# Mutations in a minibinder against a Streptomycetaceae acyl carrier protein

The binder covered a largely helical surface of an acyl carrier protein from Streptomycetaceae, where leucine, valine and phenylalanine side chains lay among acidic residues. The starting design was a helical minibinder of 94 residues. All structures and binding effects described here were predicted by computation, and none was measured.

Target sequence: MYETLVDILTGRFQVRPELVTPETTPPALGLDSLFVVELSFVLEEEAGLKIGFDELAEADSVAGIARLMQDERDRRDRQDRRDQRDRQDESV

Starting binder sequence: SFPEEVMAYIQELVEETKRRGLSLGEAVRFLASKIKENREEFEAFIPDAKRRAYAHFRETLGDPERVERLKEKIEKLDFEDFMKMFFVIVLKQQ

Each mutant was made from the running best, initially the starting design, and compared with it. All mutations were in the binder.

## G25R and V88A

Binder Gly25, in helix 2, grazed target Asp54, Ala57 and Glu58, while Val88, in helix 4, rested against target Val36. The prediction was that, should G25R and V88A be made, recognition of the target would deteriorate sharply.

No reliable bound arrangement emerged, so contacts could not explain the result. Arginine may have crowded a close approach to the target, and alanine may have removed useful nonpolar surface, but the two effects were not separated.

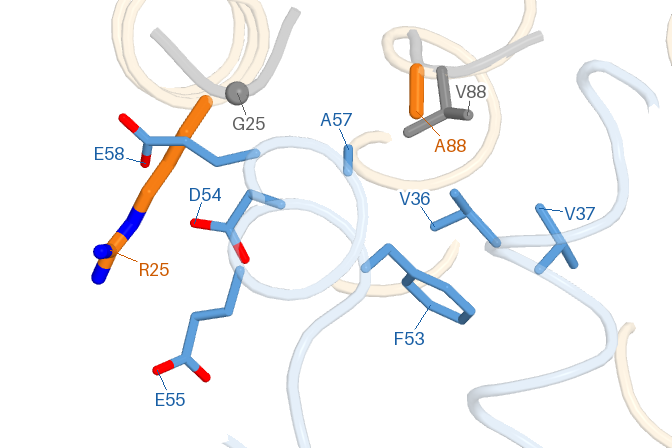
G25R and V88A near target Val36, Asp54, Ala57 and Glu58, with old side chains in gray, new ones in orange and target residues in blue. Throughout, dashed lines are the polar contacts of just the one model drawn; only those that persist from model to model count as bonds in the text.

## R29H and L61V

Binder Arg29, in helix 2, lay against target Asp54 and formed a salt bridge with Glu58, and the binder's loop residue Leu61 touched target Leu34. With R29H and L61V, the modelled association seemed to deteriorate.

His29 hydrogen-bonded to Asp54, and Val61 scarcely reached Leu34. Less positive charge beside an acidic patch, thinner cover over Leu34, or both may have been responsible.

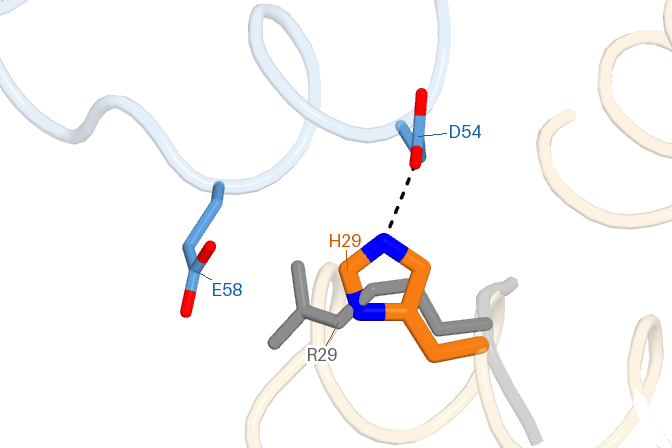
R29H beside target Asp54 and Glu58.

## L70I and K73F

In binder helix 3, Leu70 contacted target Glu38 and Phe41, while Lys73 lay along target Phe41 and paired with Glu45. If L70I and K73F were made, binding would be expected to be severely compromised.

Ile70 kept only Phe41, and Phe73 met target Phe41 and Phe53 but could not pair with Glu45. Elsewhere, binder Phe57 reached target Val37, and binder Lys84 lost its salt bridge to target Asp54. The added nonpolar contact apparently did not make up for lost charge pairing or the altered shape at position 70.

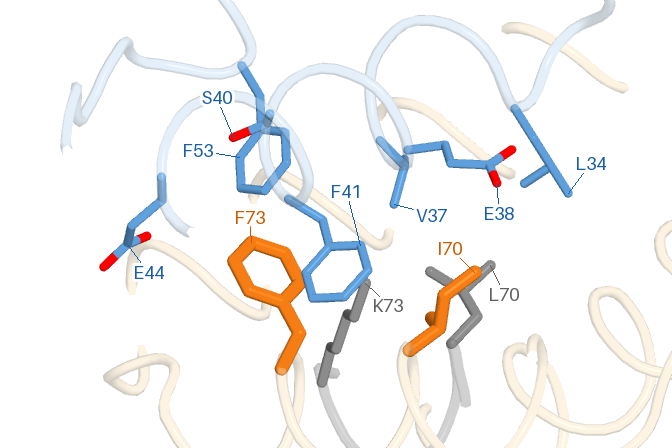
L70I and K73F among target Glu38, Phe41 and Phe53.

## H56R

Binder His56, in helix 2, hydrogen-bonded to target Ser33 and touched Leu34. For H56R, the predicted result was essentially no change from the running best, and the mutation was not kept.

Arg56 made the same contacts, which suggested that either polar side chain could serve here. Packing of binder Arg29, Leu61 and Val88 against the target fell away without an evident net cost.

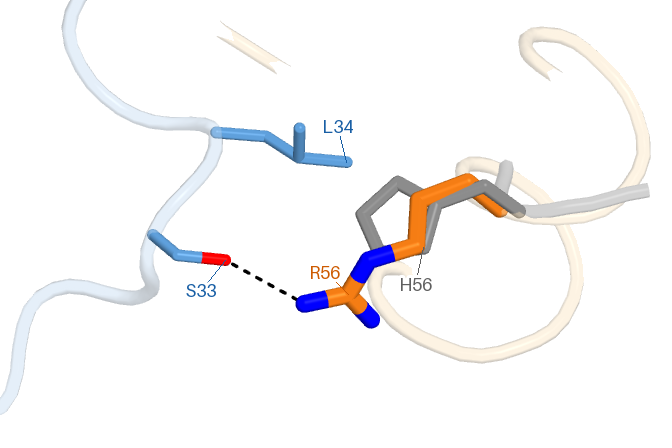
H56R beside target Ser33 and Leu34.

## T60H and K73G

Binder Thr60, in helix 2, sat against target Asp32 and Leu34, and Lys73 spanned target Phe41 and Glu45. Recognition of the target was predicted to decline should T60H and K73G be made.

His60 only brushed Asp32 and Leu34, and Gly73 hardly met Phe41. Binder His56 lost its hydrogen bond, Lys84 lost its salt bridge, and binder Arg69 came near the like-charged target Arg12. Glycine removed a charge partner for Glu45 and may also have loosened helix 3, although its share of the loss was not isolated.

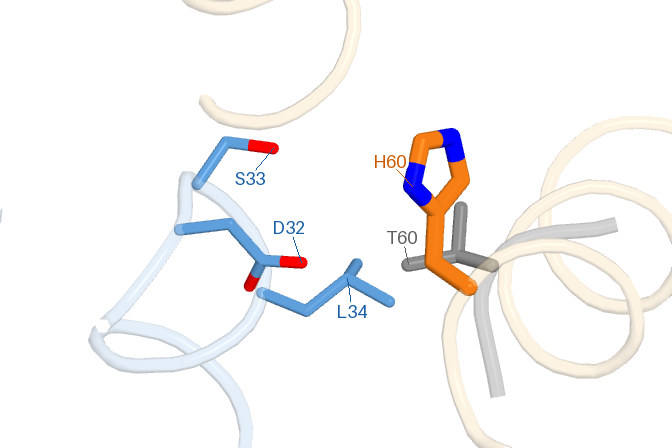
T60H near target Asp32, Ser33 and Leu34.

## V28K and L61F

Binder Val28, in helix 2, touched target Asp54, and Leu61 covered target Leu34. With V28K and L61F, the computed association seemed to deteriorate greatly.

Both contacts persisted, and Lys28 added a salt bridge to target Glu58. However, binder Arg29 lost its hold on Asp54 and Glu58, and His56 lost its hydrogen bond. Lysine may have competed with the neighboring arginine, or the larger ring at position 61 may have shifted the interface.

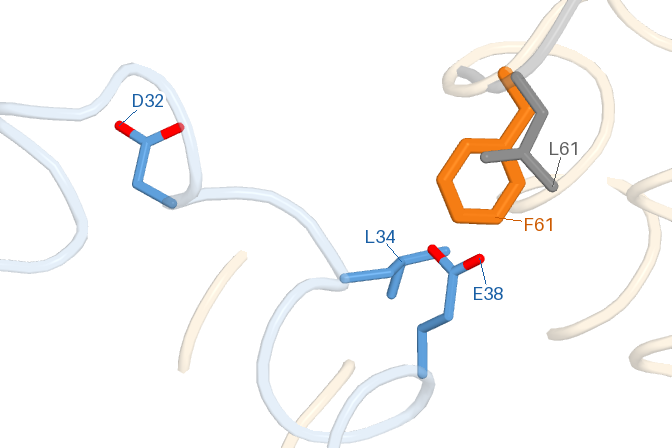
L61F near target Asp32, Leu34 and Glu38.

## L77E

Binder Leu77, in the loop after helix 3, rested on target Phe41 and Phe53. If L77E were made, binding would probably be compromised, according to the prediction.

Glu77 retained Phe41 and paired with target Lys50 but left Phe53, and binder Arg29 no longer packed against target Asp54. The new salt bridge probably did not repay the cost of placing a charge beside aromatic rings.

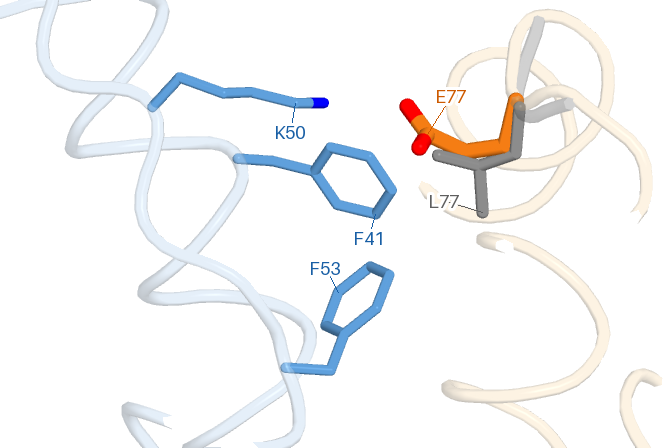
L77E among target Phe41, Lys50 and Phe53.

## M85Y

Binder Met85, in helix 4, nestled against target Val37 and Phe53. M85Y registered as a large predicted regression from the running best.

The binder could not be placed on the target with confidence. A plausible inference was that a rigid, bulky tyrosine did not fit where flexible methionine had.

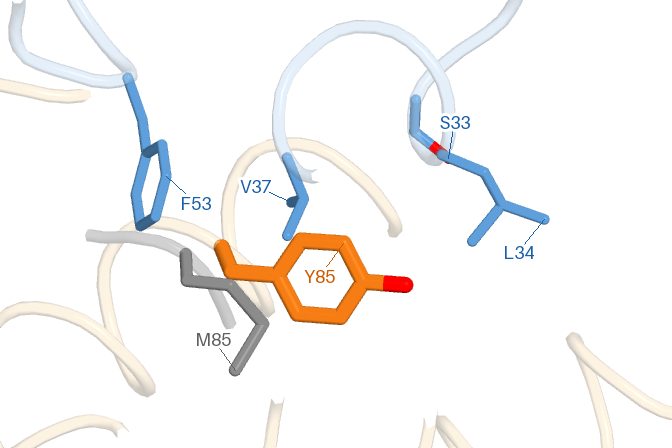
M85Y near target Ser33, Leu34, Val37 and Phe53.

## L24P

Binder Leu24, at the start of helix 2, touched target Ala57. Should L24P be made, the prediction indicated, recognition of the target would improve. This mutant became the running best.

Pro24 still touched Ala57, and binder Arg29 lost its salt bridge to target Glu58, so the contacts did not explain the gain. Proline often suits the first turn of a helix, and it may have steadied the backbone there.

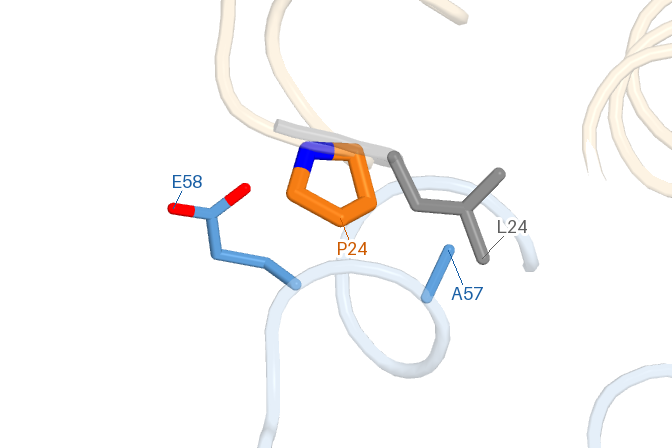
L24P beside target Ala57 and Glu58.

## L77E in the Pro24 background

In the new running best, binder Leu77 still contacted target Phe41 and Phe53. With L77E, the predicted association seemed to deteriorate sharply.

Glu77 touched Phe41 alone, this time without pairing with target Lys50. The results in both backgrounds suggested that this aromatic patch preferred an uncharged, nonpolar partner.

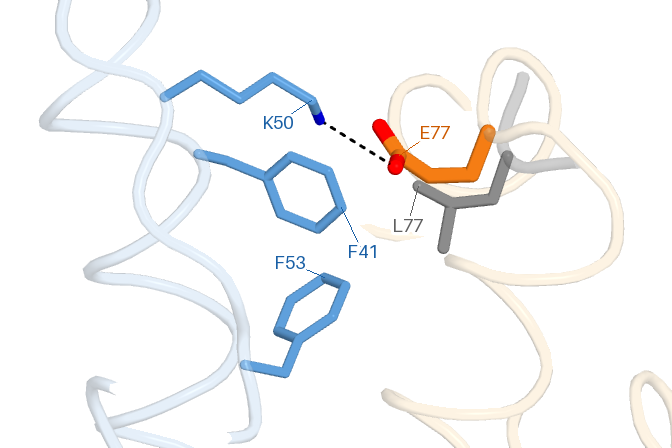
L77E shown with target Phe41, Lys50 and Phe53.

## V88I

Binder Val88 now lay against both Val36 and Phe53 of the target. If V88I were made, binding would be expected to suffer.

Ile88 kept Phe53 but not Val36. Because the Val36 contact had also lapsed in the neutral H56R mutant, its loss was an incomplete explanation, and the larger side chain may simply have fitted less well.

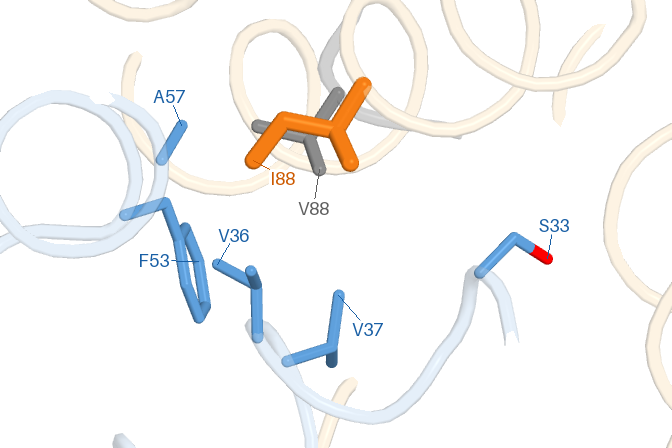
V88I among target Ser33, Val36, Val37 and Phe53.

## L70Y

Binder Leu70 was seated against target Glu38 and Phe41. The computed outcome for L70Y was a regression from the running best.

Tyr70 kept both contacts and added a hydrogen bond to Glu38, but binder Lys73 lost its salt bridge to target Glu45. Accommodating the ring may have disturbed the fit of helix 3 by more than the hydrogen bond was worth.

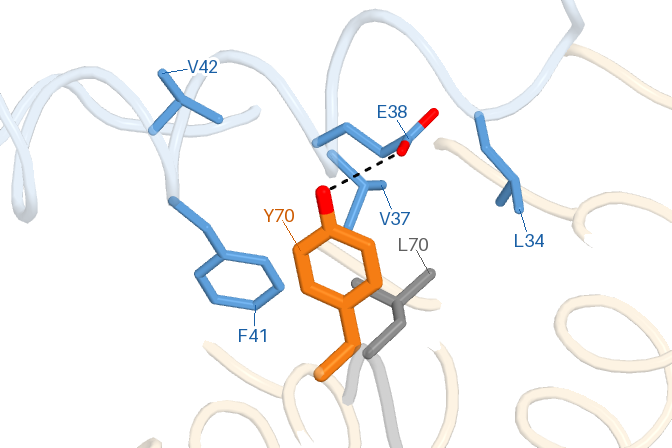
L70Y near target Val37, Glu38 and Phe41.

## L70F

L70F placed a ring without a hydroxyl at the same position, where binder Leu70 met target Glu38 and Phe41. Recognition was predicted to deteriorate should this mutation be made.

Phe70 contacted target Val37 and Glu38 and no longer lay on Phe41. Both aromatic replacements had thus fared poorly, as had the double mutant containing isoleucine, which suggested a preference for the particular shape of leucine.

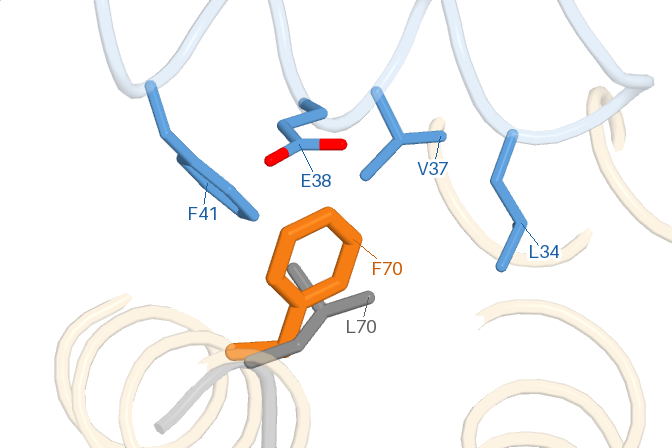
L70F near target Leu34, Val37, Glu38 and Phe41.

## P24N and M85E

Binder Pro24 touched target Ala57, and Met85 covered target Val37 and Phe53. With P24N and M85E, the modelled association seemed to weaken greatly.

No dependable complex was obtained. Burying glutamate against nonpolar residues on an acidic target was a likely penalty, though removing the proline could also have contributed.

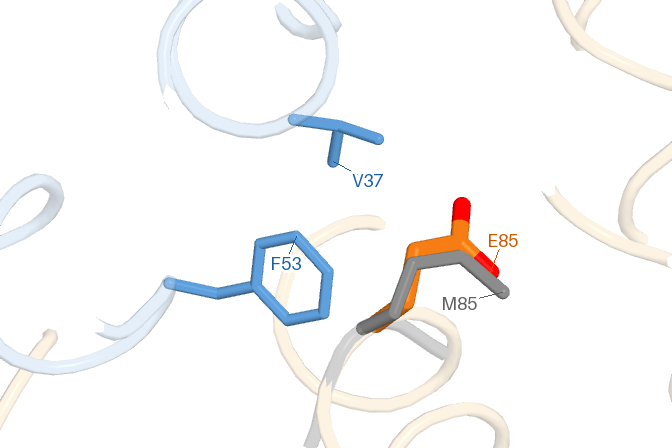
M85E beside target Val37 and Phe53.

## R69W and K92G

Binder Arg69, in helix 3, had no consistent contact with the target, while Lys92, in helix 4, touched target Ser33. If R69W and K92G were made, binding would be expected to improve. Both were carried forward with Pro24 in the running best.

Trp69 spread across target Arg12, Phe41 and Val42 and hydrogen-bonded to Glu45. Gly92 only skimmed Ser33, which binder Val88 now contacted. Binder His56 lost its contacts with the target, and Thr60 left target Asp32. The indole, a broad surface with a hydrogen-bond donor, was the likelier source of the gain, and it also replaced a positive charge near Arg12. Neither mutation was tested alone, however.

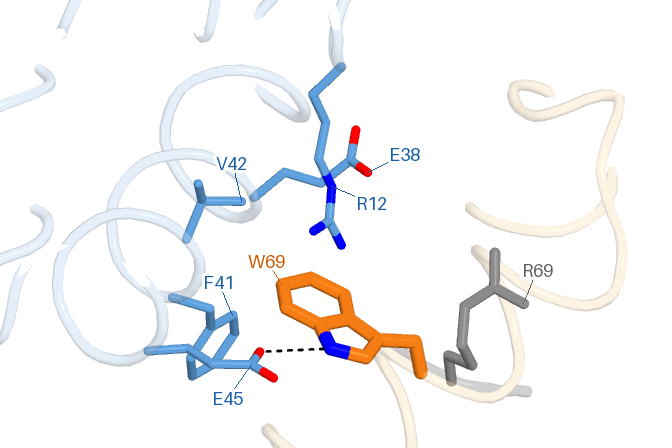
R69W among target Arg12, Phe41, Val42 and Glu45.

## R66Y

Binder Arg66, in helix 3, formed a salt bridge with target Glu38. R66Y registered no appreciable predicted change from the running best and was not retained.

Tyr66 lay against Glu38 and hydrogen-bonded to it. Binder Trp69 left target Arg12 and exchanged its hydrogen bond to Glu45 for packing, while Val88 reached target Val37. Either these changes balanced or the salt bridge had contributed little.

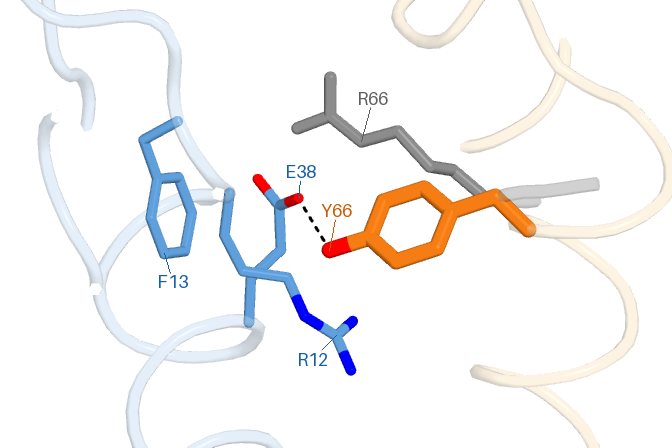
R66Y near target Arg12, Phe13 and Glu38.

## V14I and V28I

Binder Val14, in helix 1, made no lasting contact with the target, and Val28 touched target Asp54. Should V14I and V28I be made, recognition was predicted to continue largely unaltered. Neither was kept.

Ile14 remained out of contact, Ile28 stayed on Asp54, and binder Val88 traded target Phe53 for Val37. Both mutated positions appeared to have room for a slightly larger aliphatic side chain.

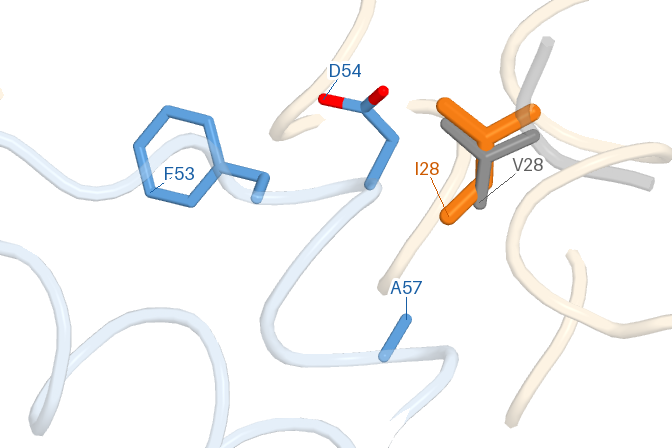
V28I near target Phe53, Asp54 and Ala57.

## R66V and L77V

Binder Arg66 paired with target Glu38, and Leu77 lay on target Phe41 and Phe53. With R66V and L77V, the computed association seemed to hold, and the running best was left unchanged.

Val66 hardly reached Glu38, and Val77 kept only Phe41. Binder His56 and Ile89 gained contact with target Leu34, and Trp69 packed against target Glu45, which may have compensated. Since valine and glutamate at position 77 both gave up Phe53, the earlier penalty more likely came from glutamate's charge than from that missing contact.

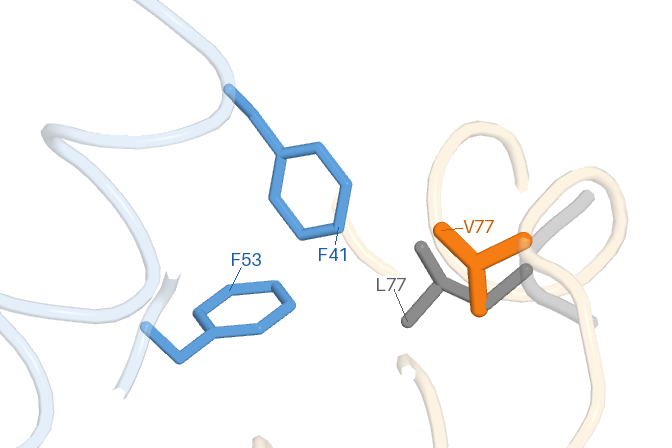
L77V beside target Phe41 and Phe53.

## The resulting design and the target's preferences

The best design overall carried L24P, R69W and K92G. It was predicted to bind far better than the starting design, and its interface was modelled with confidence.

Final binder sequence: SFPEEVMAYIQELVEETKRRGLSPGEAVRFLASKIKENREEFEAFIPDAKRRAYAHFRETLGDPERVEWLKEKIEKLDFEDFMKMFFVIVLGQQ

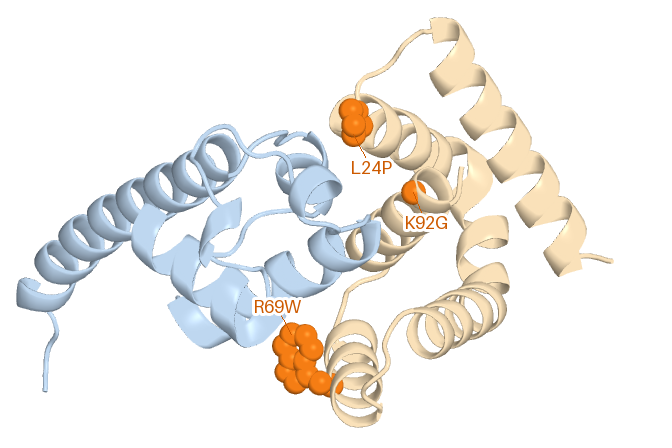
The whole final complex, with the target in pale blue, the binder in pale orange and the side chains that differ from the start as orange spheres.

The predictions favored a closely fitted nonpolar center. Binder Leu70, Ile74 and Leu77 gathered around target Phe41, while Met85 and Val88 together covered target Val36, Val37 and Phe53. Binder Phe57, Thr60 and Leu61 surrounded target Leu34. Among the residues tried, leucine was preferred at position 70, methionine at 85 and valine at 88, whereas position 77 accepted leucine or, alongside R66V, valine.

Around this center, the predictions favored proline at the start of helix 2 and tryptophan at position 69 in combination with glycine at 92. Positive side chains complemented the acidic rim, with binder Lys73 meeting target Glu45, and binder Arg29 and Lys84 meeting target Asp54. Position 66 did not appear to need its charge.

The predictions argued against aromatic rings at positions 70 and 85, glutamate at 77 and isoleucine at 88. Less certainly, because they occurred only in double mutants, they also disfavored arginine at 25, lysine at 28, glutamate at 85, alanine at 88 and replacement of Leu61 or Lys73. An added hydrogen bond or salt bridge brought no predicted benefit when it came at the expense of the surrounding fit.